Student: The target is a Nudix hydrolase domain-containing protein from Halomarina.

Target sequence: MHRGESYERVRAELASLRSTYGPCPVRQTTVPVSSTTYEQVRALTDRSVVDAGVRIRNGRGESLAVSTGDGWGDPWGHVDDVEAIEDGAYRVLQETTDVGCEIQGLLGITILCLTDATDDARDPVYRLGALFDGGRRRDLDCQDCQWRPVTSGPFVEAY

Starting minibinder: DDDDVVTIKTKPIRLGEDDDLDDVFDFDDDDDDDDVYFTFNTVSLGFLFSILDKFLKNGPEDGIKLFIHFLFRFAWNPDFFLKQ

The two are predicted to dock like this:
């Protein structure tokens, strides 16, 4: 199988993360999309293949969530090609909550694999998303964030 | 046709434990019948496009970043989004 550039870059990032943090849950989610969507994601992915976020928990089964426009979720965002993934995670947390943390570990990795649903000849586009453990905090006052129950994913079930 | 549907699949990635990392990272999506999947979710292409189109109101680059963020959130908790 001939693999695209994003595959190799994601593979390298995954290897780097495992070297630094040791074993963690890794999963792949495959999303078929329209050709137009595929092209737009590929164009962004030519620059950077990494997304990252931080989960901060309070010990009562809740995590610090930010508004996403359609709900609430972990602080999360794009990592620029000129920054280390951890620095990107810190930046996203700071920008969305004005909260700092010290990364304690890596909770898990999701690999997105986007395919063109109408063109099997196109190589899939791969992205890597890492969710870091930002440790525990008691209740915080922060801008535009809430404590919300942790509700999803293999990261939760790994405990 | 807006009724075209696709399946979003999530599976675990097995990683080797030996020192030769180049041989142990294989997350190719071959759609093999032996694959074990955590979830299967059927959505329309129109739904996915409507999500992207909403986010593109934030600008072309920022909209794509928000769409990618949505895909990661969907991968983690598809039931939240499918229940509307």
């Amino acid at each position: 199988m001939h693999r695209g550039e994003s595959y190799e870059r994601v593979r390298a990032e995954l290897a780097s993360l495992r070297s630094t943090y040791g074993p963690c849950p890794v999963r792949q989610t495959t999303v078929p999309v329209s050709s137009t969507t595929y092209e737009q994601v590929r164009a962004l992915t030519d620059r950077s293949v990494v997304d990252a976020g931080v989960r901060i928990r309070n010990g009562r089964g809740e995590s610090l969530a930010v508004s996403t426009g359609d709900g609430w979720g972990d602080p999360w965002g794009h990592v620029d090609d000129v920054e280390a993934i951890e620095d990107g995670a810190y930046r996203v947390l700071q920008e969305t909550t004005d909260v700092g943390c010290e990364i304690q570990g890596l909770l898990g990795i999701t690999i997105l694999c986007l395919t063109d649903a109408t063109d099997d000849a196109r190589d899939p586009v791969y992205r890597l998303g890492a969710l870091f453990d930002g440790g525990r905090r008691r209740d915080l006052d922060c801008q535009d964030c809430q404590w919300r129950p942790v509700t999803s994913g293999p990261f939760v079930e790994a405990y | 046709d807006d009724d075209d549907v696709v399946t979003i699949k999530t599976k675990p990635i097995r990683l080797g434990e030996d020192d030769d990392l180049d041989d142990v990272f294989d997350f190719d999506d071959d759609d093999d019948d032996d694959d074990v999947y955590f979830t299967f979710n059927t959505v329309s292409l129109g739904f996915l496009f409507s999500i992207l189109d909403k986010f593109l109101k934030n600008g072309p680059e920022d909209g794509i970043k928000l769409f990618i963020h949505f895909l990661f959130r969907f991968a983690w908790n598809p039931d939240f989004f499918l229940k509307q």

Tutor: All structures and binding changes here are computed predictions, not laboratory measurements.

Student: Binder Ile13 touches target Val26, Arg27 and Gln28, and binder Phe25 lies against target Arg11 and Leu14. Does Ile13Tyr/Phe25Met hurt or help predicted binding?

Tutor: It helps, and this design becomes the parent. Tyr13 keeps a backbone hydrogen bond to target Val26. Met25 adds target Tyr7, Val10 and Tyr126, plus a backbone hydrogen bond to Gln28. Flexible methionine may fit better, though neither mutation is tested alone.

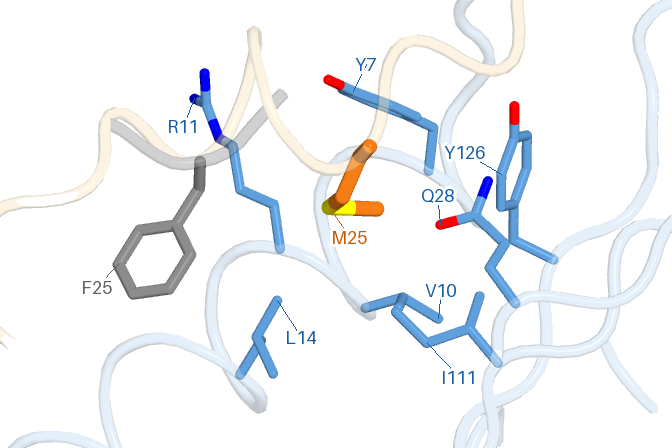
Phe25Met, with the old side chain gray, the new one orange, and target residues including Tyr7, Leu14 and Tyr126 blue. Only one of the repeated predictions is pictured each time, with dashes for its possible hydrogen bonds; the text goes by what most predictions agree on, which may be fewer bonds.

Student: Binder Ile64, Lys65 and Ile68 together cover target Gln40, Val41, Leu44, His78 and Arg127. Does Ile64Val/Lys65Ile/Ile68Met weaken or strengthen the association?

Tutor: It weakens the predicted association, so the parent stays. Met68 adds target Leu114, but Val64 loses target Gln40 and Ile65 loses target Leu44. Looser packing along that target helix may be responsible.

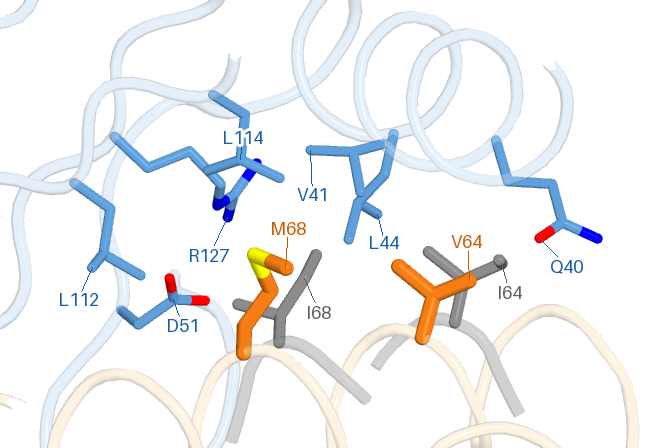
Ile68Met and Ile64Val beside target Gln40, Val41, Leu44 and Leu114.

Student: Binder Pro12 grazes target Val26 and Arg27, binder Asn41 has no lasting contact, and binder Trp76 meets target Thr110 and Phe155. What would you anticipate from Pro12Thr/Asn41Val/Trp76Glu?

Tutor: Essentially no change in predicted binding, and the parent is kept. Thr12 and Val41 of the binder add nothing evident. Glu76 hydrogen-bonds to target Ser152, perhaps offsetting the lost ring and the like charge of nearby target Asp74.

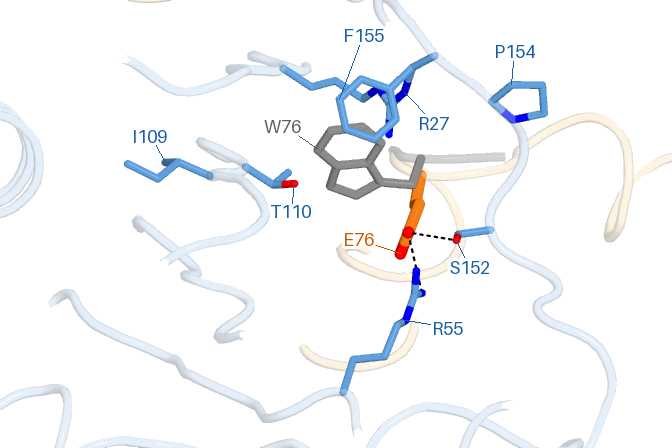
Trp76Glu with target Thr110, Ser152 and Phe155.

Student: Binder Leu15 rests on target Leu14 and Arg18 and pairs backbones with Cys24, while binder Leu48 skims the area around target Pro32. Imagine the parent with Leu15Arg/Leu48Gln. How would its affinity compare?

Tutor: Predicted affinity is far lower, so both are dropped. Gln48 bonds to the backbone of target Pro32, but Arg15 has no steady partner, and the following binder loop loses its hydrogen bonds to target Arg18. A positive charge probably suits neither the leucine nor the arginine opposite.

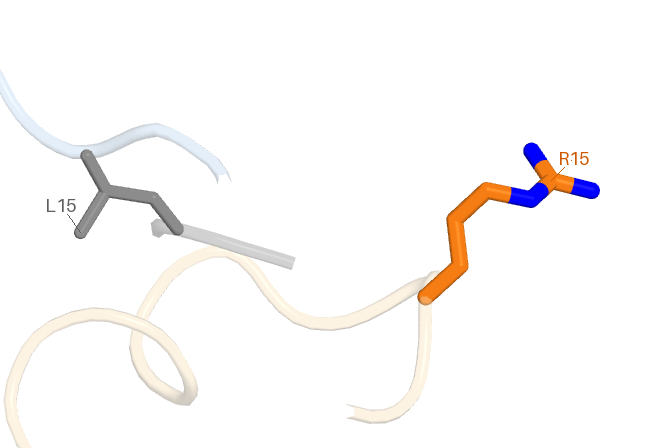
Leu15Arg, with no target residue close enough to draw.

Student: Binder Tyr13 pairs with target Val26, and binder Ile68 contacts target Val41 and Arg127. Does Tyr13Leu/Ile68Lys leave binding unchanged?

Tutor: No, predicted binding falls sharply, and the parent stands. The binder cannot be placed reliably, so there are no contacts to explain it. Repulsion between Lys68 and target Arg127 is only a guess.

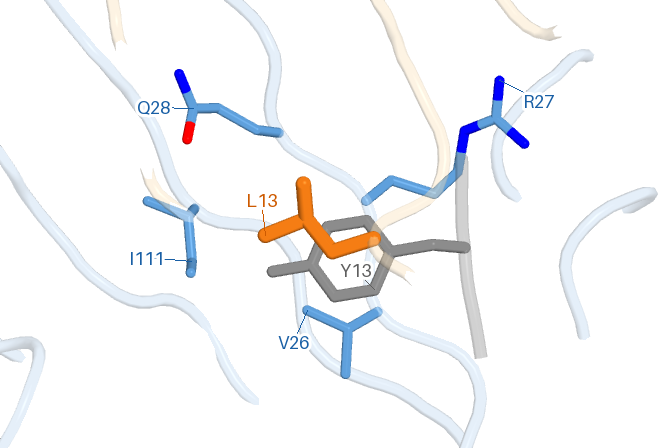
Tyr13Leu with target Val26, Arg27, Gln28 and Ile111.

Student: Binder Pro12 brushes target Val26 and Arg27, binder Gly16 bonds through its backbone to target Arg18, and binder Leu56 just reaches target Gln40. Does Pro12Thr/Gly16Arg/Leu56Met strengthen binding?

Tutor: Yes, predicted binding strengthens, making this the new parent. Thr12 lies against target Arg27 and hydrogen-bonds to it, while Arg16 and Met56 keep the old contacts. Threonine suits strands, but it made no such bond in the earlier Pro12Thr design, so credit is uncertain.

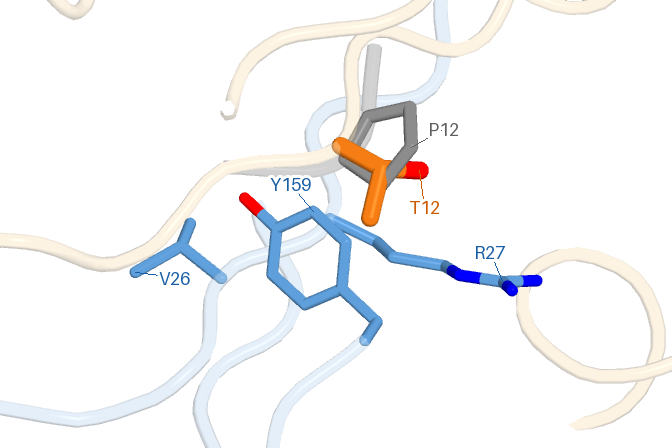
Pro12Thr beside target Val26, Arg27 and Tyr159.

Student: Binder Arg14 touches target Pro23, while binder Lys65 and Ile68 cover target Leu44, His78, Val41 and Arg127. Say whether Arg14Tyr/Lys65Ile/Ile68Met hurts or helps.

Tutor: It hurts predicted binding and is set aside. Tyr14 spreads onto target Cys24 and Pro25, but Ile65 leaves target His78 and nearly leaves Leu44. Both designs containing Lys65Ile/Ile68Met decline, which casts suspicion on that pair without separating them.

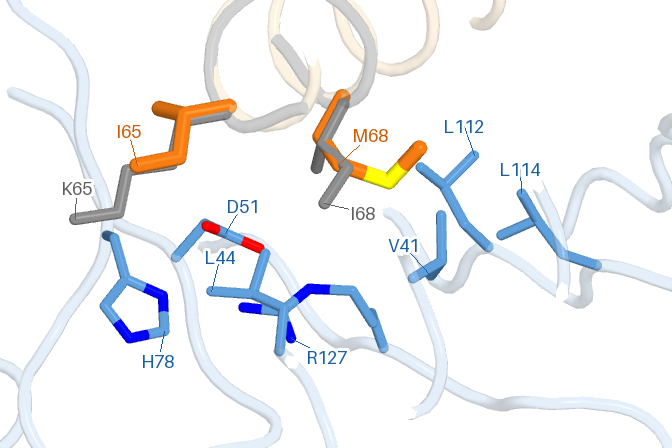
Ile68Met and Lys65Ile with target Val41, Leu44, His78 and Arg127.

Student: Binder Phe72 nestles among target Asp51, Trp76, Thr110, Leu112, Leu128 and Gly129, a turn from binder Ile68 on target Val41 and Arg127. Does Ile68Met/Phe72Glu weaken or strengthen the association?

Tutor: It weakens the modelled association, so the parent remains. The binder shifts, with Glu72 forming a salt bridge to target Arg27 and Met68 moving onto target Trp76 and Thr110. A carboxylate is probably unwelcome in a largely nonpolar pocket that already holds an aspartate.

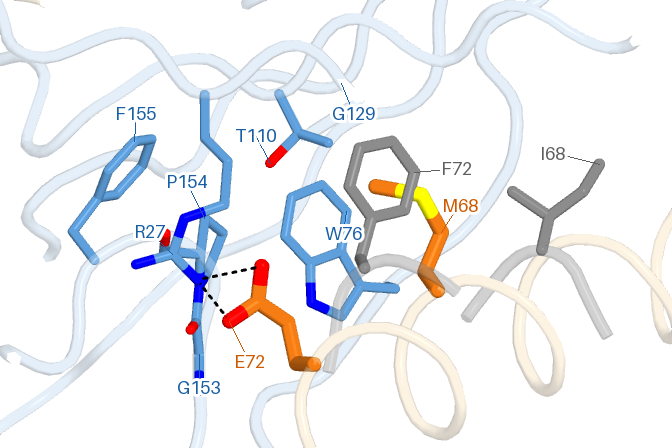
Phe72Glu and Ile68Met with target Arg27, Trp76 and Thr110.

Student: Binder Ile8 touches target Val31, binder Thr10 meets target Arg27 and Thr29, and binder Leu21 lies on target Arg11, Leu14, Ala15 and Arg18. What would you expect from Ile8Gln/Thr10His/Leu21Gln?

Tutor: A large predicted decline, so none is kept. All three positions disengage, the binder moves, and its backbone pairing with target Gln28 and Thr30 breaks. Polar replacements may remove the hydrophobic support that keeps the strands aligned.

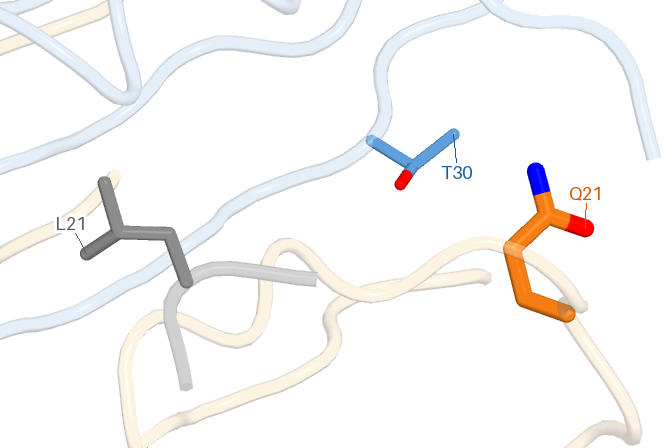
Leu21Gln with target Thr30.

Student: Binder Asp35 has no stable contact, binder Phe67 leans on target Thr37, and binder Phe72 fills its pocket. Picture the parent with Asp35Val/Phe67Lys/Phe72Leu. How does affinity compare?

Tutor: It is predicted to be lower, and the parent stays. Val35 remains unengaged, and Lys67 hydrogen-bonds to target Thr37 and Gln40. Leu72 no longer reaches target Leu112 or Leu128, suggesting that the pocket prefers the larger ring.

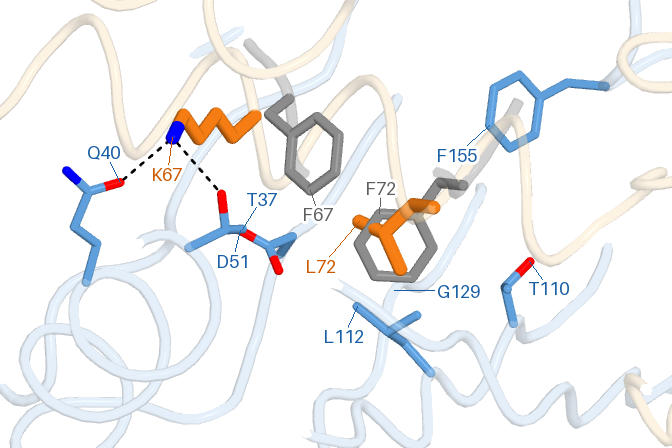
Phe72Leu and Phe67Lys with target Thr37, Gln40, Asp51 and Leu112.

Student: Binder Ile8 contacts target Val31, binder Ile64 contacts target Gln40, Val41 and Leu44, and binder Phe70 grazes target Asp70. Does Ile8Tyr/Ile64Thr/Phe70Leu leave binding unchanged?

Tutor: No, computed binding goes down, and the design is dropped. Tyr8 switches to target Thr29, Thr64 loses target Leu44, and Leu70 stays peripheral. Losing either isoleucine's hydrophobic contact could explain it.

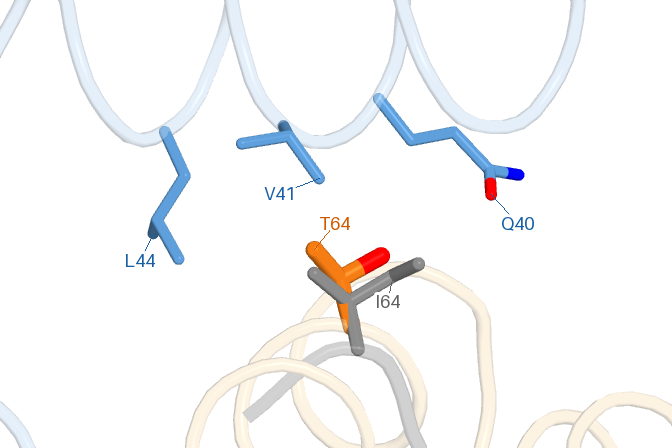
Ile64Thr beside target Gln40, Val41 and Leu44.

Student: Binder Val6 sits on target Pro32, binder Tyr13 on target Val26, and binder Ile64 on that same target helix. Does Val6Phe/Tyr13Met/Ile64Asn strengthen binding?

Tutor: No, predicted binding gets weaker, leaving the parent in place. Phe6 keeps its contact, while Met13 retains only the backbone bond. Asn64 hydrogen-bonds to target Gln40 but loses Leu44, as threonine did, hinting that polar residues fit poorly here.

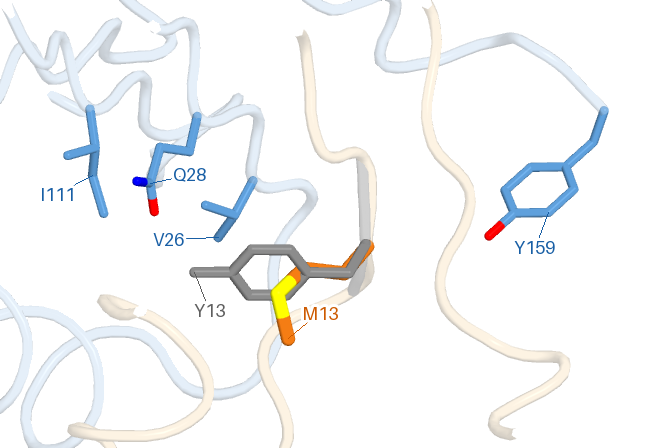
Tyr13Met with target Val26, Gln28 and Ile111.

Student: Binder Met25 lies among target Tyr7, Arg11, Leu14 and Tyr126, binder Leu45 against target Val33 and Ala117, and binder Lys65 against target Leu44 and His78. Does Met25Lys/Leu45Thr/Lys65Gly hurt or help?

Tutor: It hurts in the prediction and is not carried forward. None of the new residues holds a contact. Lys25 may be repelled by target Arg11, while threonine and glycine may simply be too short.

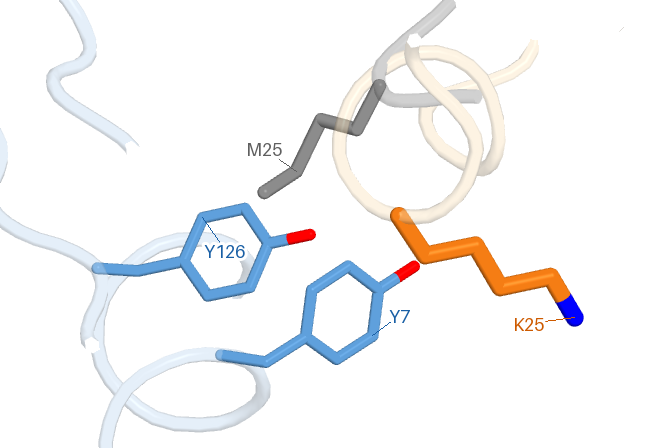
Met25Lys with target Tyr7 and Tyr126.

Student: Binder Ile64 meets target Gln40, Val41 and Leu44, and binder His69 meets target Thr68 and Trp76. Does Ile64Val/His69Glu weaken or strengthen the association?

Tutor: It is predicted to do neither, so the parent is retained. Val64 keeps the same partners, and Glu69 still touches target Trp76. Valine seems tolerable, which points further toward Lys65Ile/Ile68Met in the earlier Ile64Val design.

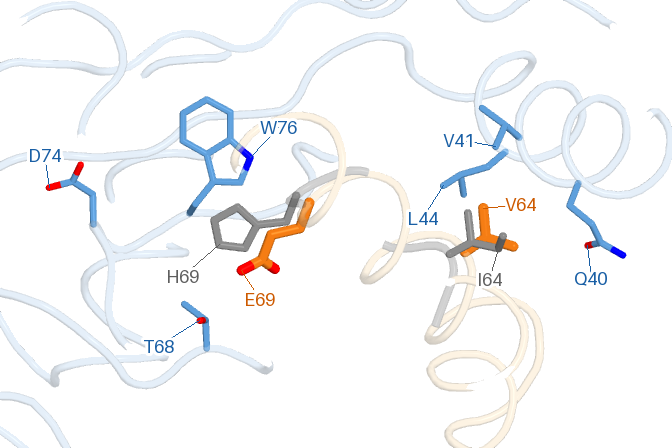
Ile64Val and His69Glu with target Val41, Leu44, Thr68 and Trp76.

Student: Binder Asp18 hardly reaches target Arg18, and binder Met25 occupies its site by target Tyr7, Leu14 and Tyr126. Imagine Asp18Trp/Met25Trp. How would affinity compare?

Tutor: Modelled affinity is far lower, and both are discarded. Trp18 gains packing against target Arg18 and Pro23, but Trp25 keeps only target Leu14. Tryptophan is probably too bulky for the methionine site.

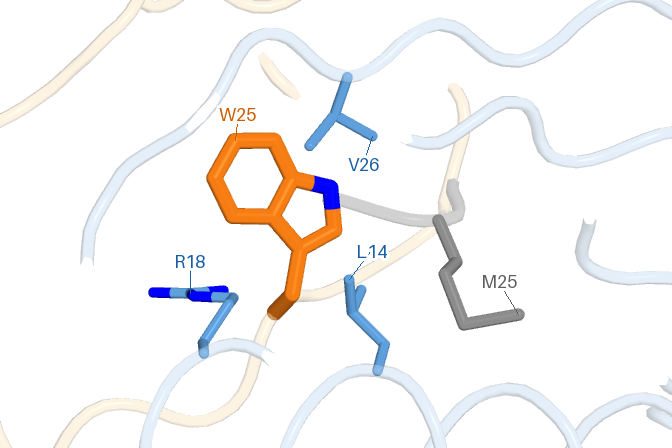
Met25Trp with target Leu14, Arg18 and Val26.

Student: Binder Asp22 forms salt bridges with target Arg3 and Arg11 and hydrogen-bonds to Tyr7. Binder Phe55 skims target Thr68 and Asp70, and binder Ala75 meets target Arg27 and Thr29. Does Asp22Gly/Phe55Pro/Ala75Ser leave binding unchanged?

Tutor: No, predicted binding drops steeply, so the parent stays. Ser75 adds a hydrogen bond to target Thr29, but Gly22 gives up the salt bridges. Glycine and proline may also destabilize their helices.

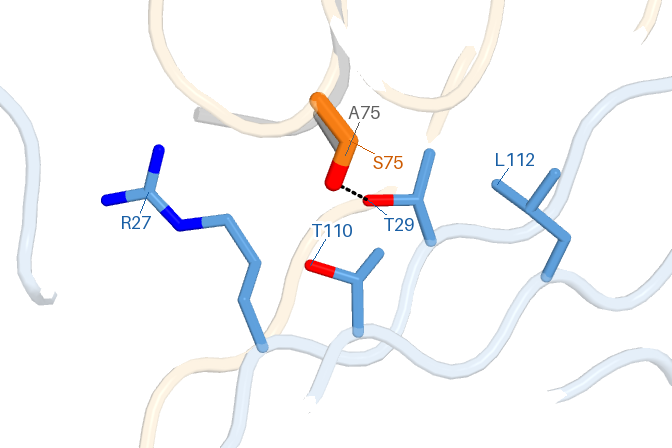
Ala75Ser beside target Arg27, Thr29, Thr110 and Leu112.

Student: Which design is best overall?

Tutor: The predictions favor the one carrying Pro12Thr/Ile13Tyr/Gly16Arg/Phe25Met/Leu56Met: DDDDVVTIKTKTYRLREDDDLDDVMDFDDDDDDDDVYFTFNTVSLGFLFSILDKFMKNGPEDGIKLFIHFLFRFAWNPDFFLKQ

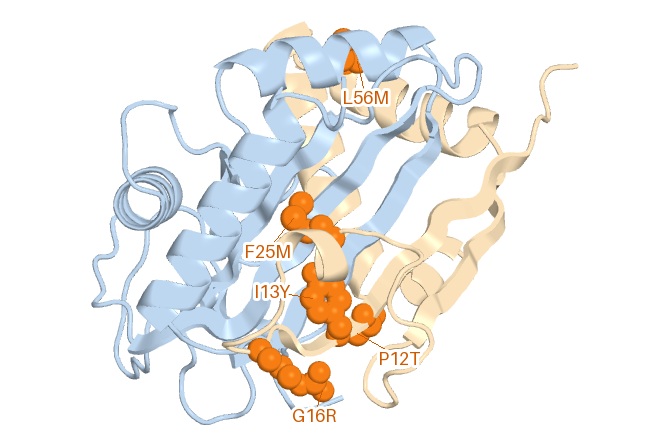
The final complex, with the target pale blue, the binder pale orange and the mutated side chains as orange spheres.

Student: What does this target want from a binder?

Tutor: The predictions favor a binder strand pairing with target Cys24 through Thr30, supported by hydrophobic binder Ile8 and Leu15, with Thr12 and Tyr13 between them. Against the target's first helix, they favor nonpolar Leu21, acidic Asp22 and flexible Met25 on the binder. The binder's third helix does best with isoleucine or valine at 64, Lys65, Ile68 and pocket-filling Phe72, while positions 69 and 76 appear more forgiving.

Because mutations come in groups, these preferences are inferences. They argue against charge at binder positions 15, 25, 68 and 72, great bulk at 25, polar residues at 8, 21 and 64, and helix breakers at 22 and 55.